# Antibody replacements at a mixed aromatic and charged site on a chitin-binding protein

A binder to this site on the chitin-binding protein from Amycolatopsis arida must cover aromatic and aliphatic side chains while accommodating the charges around them. A helical tryptophan and serine lie between strands bearing tyrosines, leucines and glutamates, and loops bearing arginines. Burying the nonpolar surface is generally favorable, but burying a polar group without a partner is costly.

Target sequence: MKTRMAGLWQAAQRDNRFTMNVYDQALHGADYYLVYITRQGFDPTRQSLRWSDFELVEEVGRTAPANNTRIDVDAGTRTGRHIVYTIWQASHMDQSYYLCSDVTFSGRR

Starting antibody Fv: VH: EVQLVESGGGLVQPGGSLRLSCAASGYNVATRAIHWVRQAPGKGLEWIGGIFLALDAIIFSPKFKGRFTISADTSKNTAYLQMNSLRAEDTAVYYCAREEGSGYFGYWGQGTLVTVSS VL: DIQMTQSPSSLSASVGDRVTITCRASSSSEYSTVHWYQQKPGKAPKLLIYSTSNLQSGVPSRFSGSRSGTDFTLTISSLQPEDFATYYCQQLDYDTEVFTFGQGTKVEIK

Heavy- and light-chain residues carry the prefixes H: and L:, and target residues have none. Numbering is sequential along each chain. All structures and binding effects here are computational predictions, with no experimental measurement behind them. Each variant is made from, and compared with, the best design so far.

## L:Y94->N

In CDR-L3, L:Y94 rests against R39 and S52, and its backbone hydrogen-bonds to R50. With asparagine here, the variant ranks lower and is not kept. Its pose is too uncertain to read, but the small amide probably cannot replace the ring's broad contact surface.

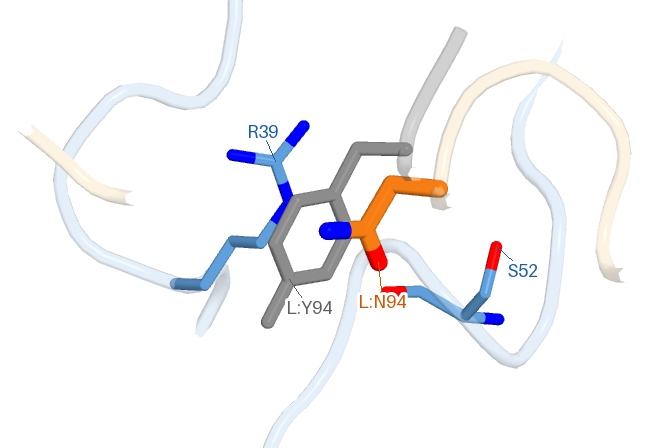
L:Y94->N near target R39 and S52, with the old side chain gray, the new one orange and target residues blue. Only one of the repeated predictions is pictured each time, with dashes for its possible hydrogen bonds; a bond that most other predictions lack is treated as absent in the text.

## L:L92->T

L:L92, in the same loop, lies against S52. The predicted effect of threonine is strongly negative, and leucine stays. No reliable pose emerges. A shorter, more polar side chain may leave a gap at S52 or support the loop less well.

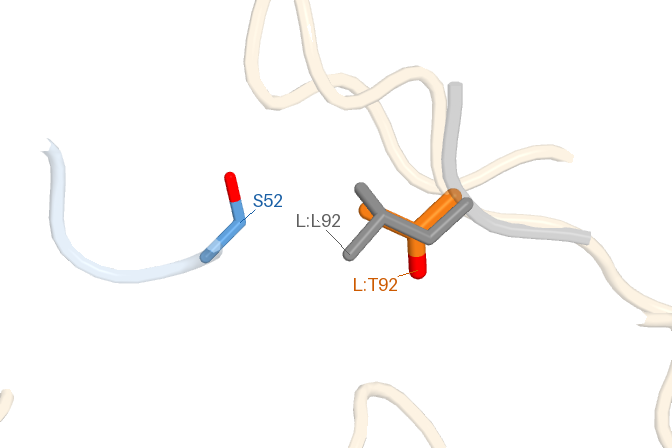
L:L92->T beside target S52.

## H:S102->W

H:S102 in CDR-H3 only grazes E55. The tryptophan variant scores far below the starting design and is discarded. Its binding geometry is unresolved, so crowding by the large indole is a plausible but unconfirmed cause.

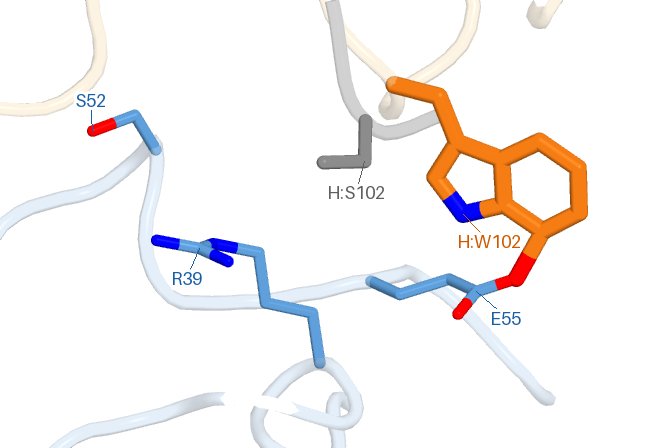
H:S102->W with target R39, S52 and E55.

## H:F52->N

The ring of H:F52 in CDR-H2 contacts Y36 and W51. Asparagine ranks far higher, making this variant the best design so far.

H:N52 touches only W51, while H:L55 takes over the contact with Y36. H:D56 gains a salt bridge to K2, and H:G101 forms a backbone-to-backbone hydrogen bond with L56. Removing the bulky ring probably lets the heavy-chain loops settle more closely against the target.

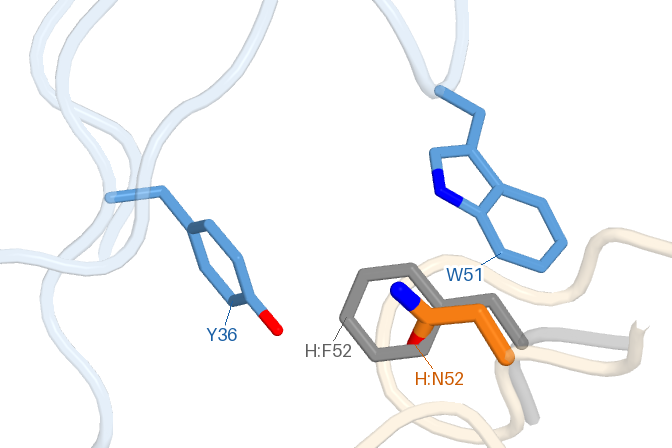
H:F52->N beside target Y36 and W51.

## H:A57->S

H:A57 in CDR-H2 also sits against W51. Serine is predicted to be neutral and is not adopted. It preserves that contact, as expected for a residue of similar size. The H:D56 salt bridge to K2 disappears without an evident net cost.

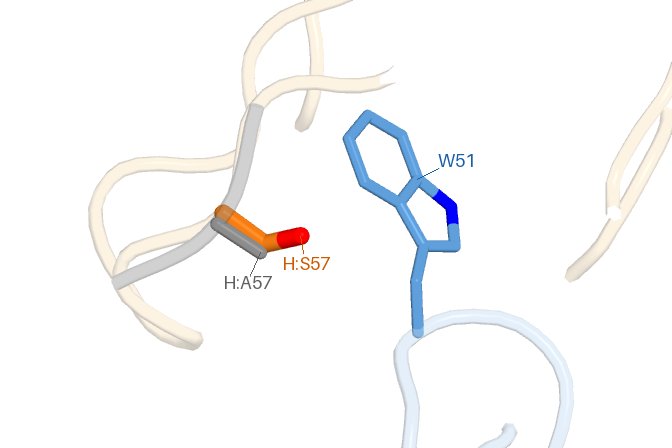
H:A57->S next to target W51.

## H:A33->G

From CDR-H1, the methyl group of H:A33 meets W51. The glycine variant scores level with the best design so far, which keeps alanine. Glycine hardly reaches W51, but H:L55 and H:E99 now lie against it and may compensate. The bridge to K2 is again absent.

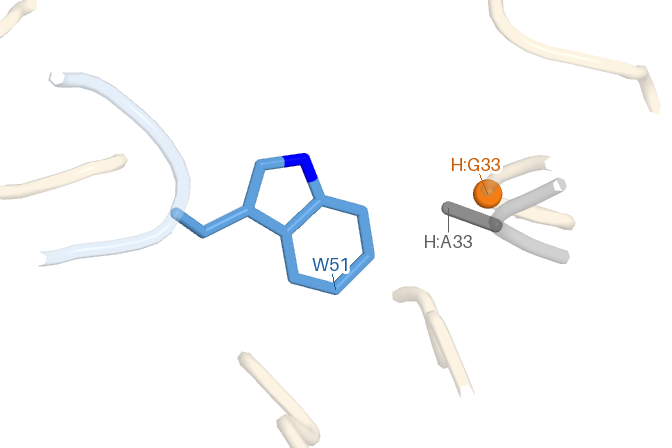
H:A33->G next to target W51.

## L:T33->K

L:T33 in CDR-L1 has no stable contact with the target. Lysine is predicted to be beneficial and is carried forward with H:N52.

L:K33 forms a salt bridge with E55. Its long, positively charged side chain reaches a carboxylate that threonine does not, which likely explains the gain. The improvement comes despite loss of the H:D56 bridge to K2 and of the packing between L:Y94 and S52.

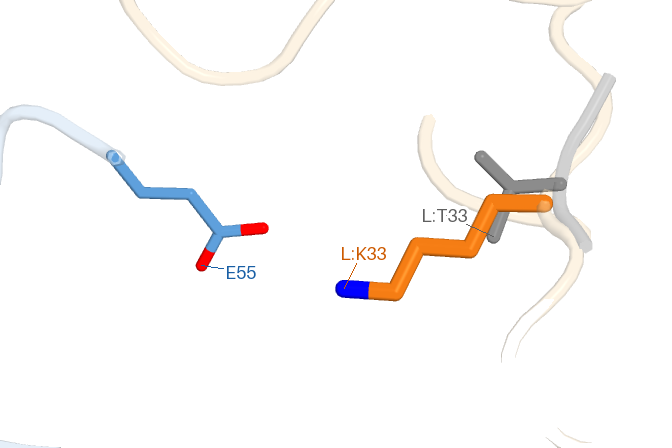
L:T33->K with target E55.

## L:Y94->D

L:Y94 now lies against R39, with backbone hydrogen bonds to R50 and S52. The predicted effect of aspartate is negative, so tyrosine remains.

L:D94 keeps these contacts and adds a salt bridge to R39. Since asparagine also ranks lower here, the position appears to favor a large ring over a short polar group. An exposed ion pair may not repay the cost of stripping water from its charges.

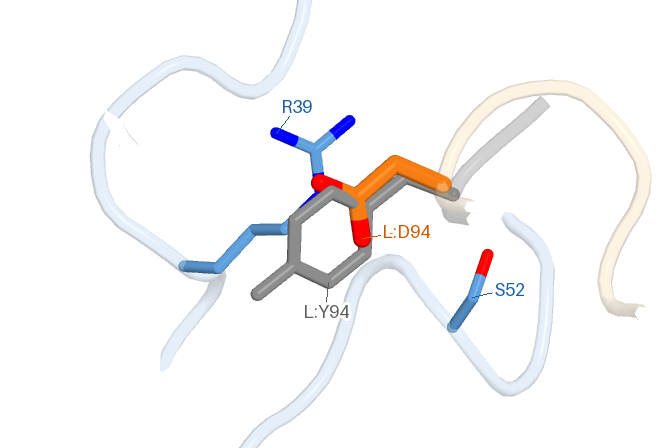
L:Y94->D with target R39 and S52.

## H:T31->S

H:T31 in CDR-H1 fits against Y32 and L34. Serine scores below threonine and is not retained. It still touches L34 but loses Y32, which H:N28 contacts instead. The threonine methyl group probably helps fill this nonpolar patch.

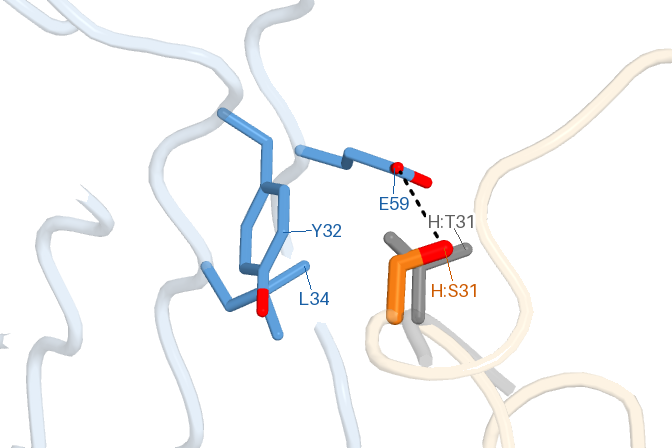
H:T31->S among target Y32, L34 and E59.

## H:R32->W

The neighboring H:R32 runs along L56 and forms a salt bridge with E59. Tryptophan is predicted to be deleterious, and arginine is kept. H:W32 contacts both residues and hydrogen-bonds to E59, but the neutral indole is apparently a poorer partner for the carboxylate than a positive guanidinium group.

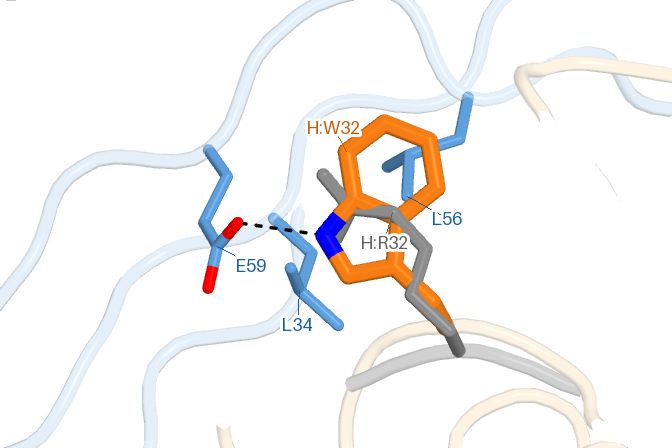
H:R32->W with target L34, L56 and E59.

## H:I59->W

H:I59 in CDR-H2 is another residue bordering W51. Placing tryptophan here gives a variant that ranks lower and is set aside.

H:W59 touches W51, but H:A33, H:H35 and H:N52 no longer do. New contacts link H:L55 to W51 and L:Y94 to S52, and H:N52 hydrogen-bonds to Y36. These seem insufficient to offset a bulky ring disturbing the pocket around W51.

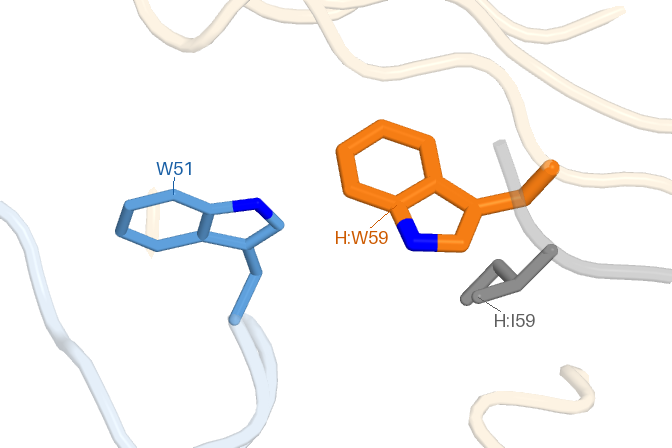
H:I59->W beside target W51.

## H:G101->W

H:G101 in CDR-H3 hydrogen-bonds to L56, backbone to backbone. Tryptophan leaves the ranking essentially unchanged, and glycine stays. The bond persists, and the indole spreads over L56, V57 and E58. There is evidently room for it, but the contacts do not explain why the extra surface brings no gain.

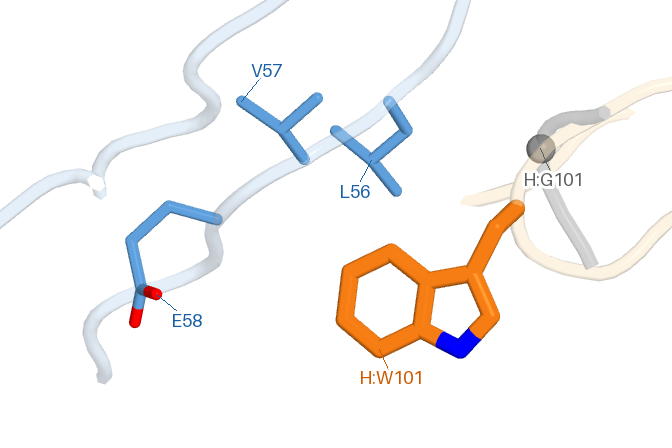
H:G101->W along target L56, V57 and E58.

## H:G103->H

H:G103, also in CDR-H3, makes no persistent target contact. The histidine variant scores above the best design so far and replaces it, retaining H:N52 and L:K33.

H:H103 nestles against W51 and S52 and hydrogen-bonds to the F54 backbone. H:E99 also gains packing with W51, while the bond between H:G101 and L56 is lost. The imidazole probably suits this spot because it both fills space and satisfies a backbone polar group.

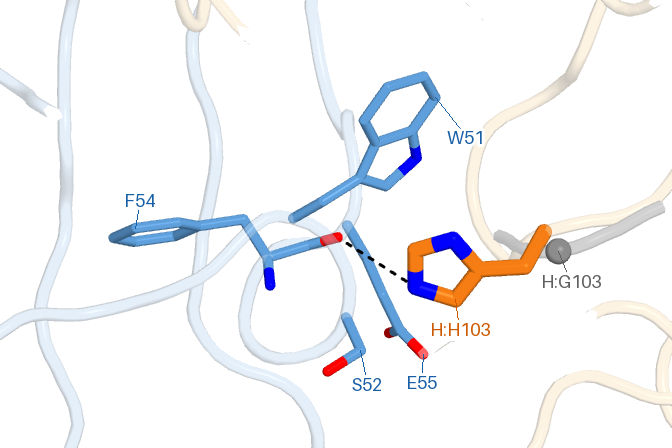
H:G103->H among target W51, S52, F54 and E55.

## L:S32->D

L:S32 in CDR-L1 does not engage the target consistently. The predicted effect of aspartate is neutral, and serine is kept. L:D32 finds no steady partner either, which likely explains the indifference. The bond between H:G101 and L56 returns without a detectable benefit.

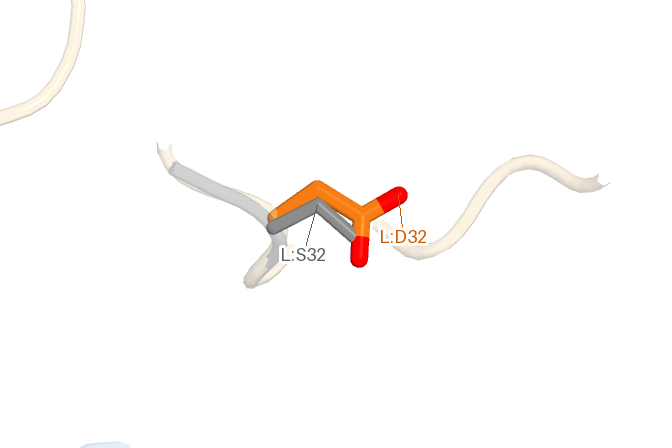
L:S32->D, with no target residue close enough to be drawn.

## L:T96->E

L:T96 in CDR-L3 brushes R50. Glutamate ranks alongside threonine and is not carried forward. Despite the nearby arginine, L:E96 forms no lasting contact and presumably stays solvated. The H:G101 bond to L56 reappears here too.

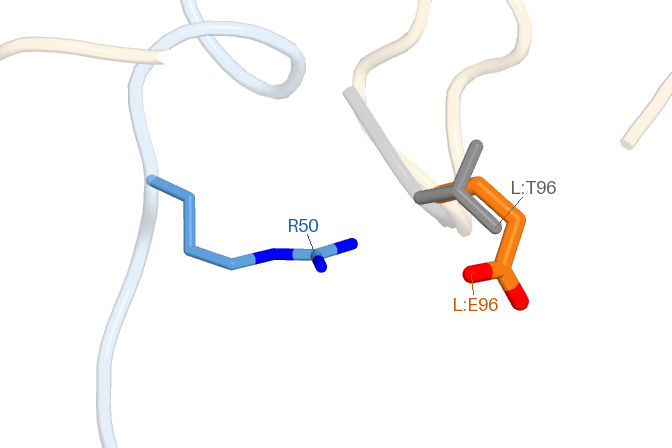
L:T96->E near target R50.

## L:Y31->M

L:Y31 in CDR-L1 covers the loop residues Q40 and G41. Methionine scores about the same, so tyrosine remains. L:M31 keeps Q40 and gives up G41, suggesting that the glycine contact contributes little.

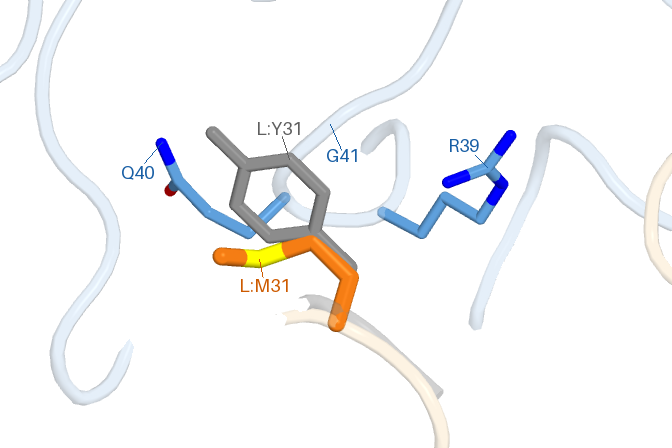
L:Y31->M by target R39, Q40 and G41.

## L:Y31->Q

Glutamine is also tried in place of the L:Y31 ring that spans Q40 and G41. It is predicted to be neutral and is not adopted. Like methionine, it touches only Q40, so this position appears to accept polar and nonpolar side chains of adequate length.

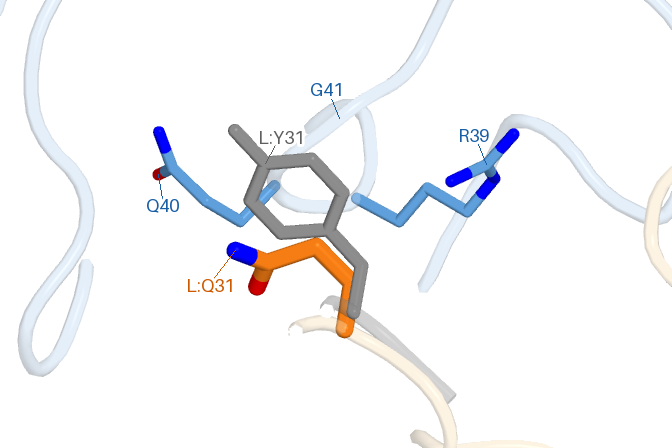
L:Y31->Q by target R39, Q40 and G41.

## The resulting design

The best design overall is H:F52->N + L:T33->K + H:G103->H. It ranks far higher than the starting antibody, and its interface is predicted with confidence.

Final sequence: VH: EVQLVESGGGLVQPGGSLRLSCAASGYNVATRAIHWVRQAPGKGLEWIGGINLALDAIIFSPKFKGRFTISADTSKNTAYLQMNSLRAEDTAVYYCAREEGSHYFGYWGQGTLVTVSS VL: DIQMTQSPSSLSASVGDRVTITCRASSSSEYSKVHWYQQKPGKAPKLLIYSTSNLQSGVPSRFSGSRSGTDFTLTISSLQPEDFATYYCQQLDYDTEVFTFGQGTKVEIK

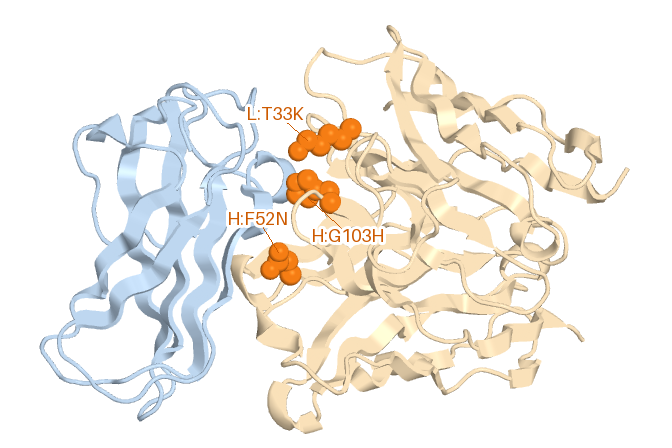
The whole final complex, with the target pale blue, the binder pale orange and side chains that differ from the start as orange spheres.

## What the target wants from a binder

The predictions favor a close, uncrowded fit around W51 and S52. H:A33, H:H35, H:N52, H:A57, H:I59 and H:E99 surround W51, with H:E99 supplying a hydrogen bond. Compact asparagine is preferred to phenylalanine at H:52, and small residues suffice at H:33 and H:57. Histidine at H:103 adds both packing and a bond to the F54 backbone. From the light chain, L:L92 provides nonpolar bulk against S52, while L:D95 and L:E97 hydrogen-bond along the R50 to S52 stretch, although these acidic residues are not varied.

Around this center, the predictions favor long positive side chains facing the glutamates: L:K33 for E55 and H:R32 for E59. They also favor the methyl-bearing H:T31 against Y32 and L34, and the aromatic L:Y94 against R39. H:L55 covers M1, Y36 and Y85.

The changes to avoid, by the same predictions, are tryptophan at H:32, H:59 or H:102, and smaller polar residues at H:31, L:92 or L:94, even where a salt bridge results. The replacements tried at L:31, L:32, L:96 and H:101 make little difference, so added charge or contact area alone does not ensure better predicted binding.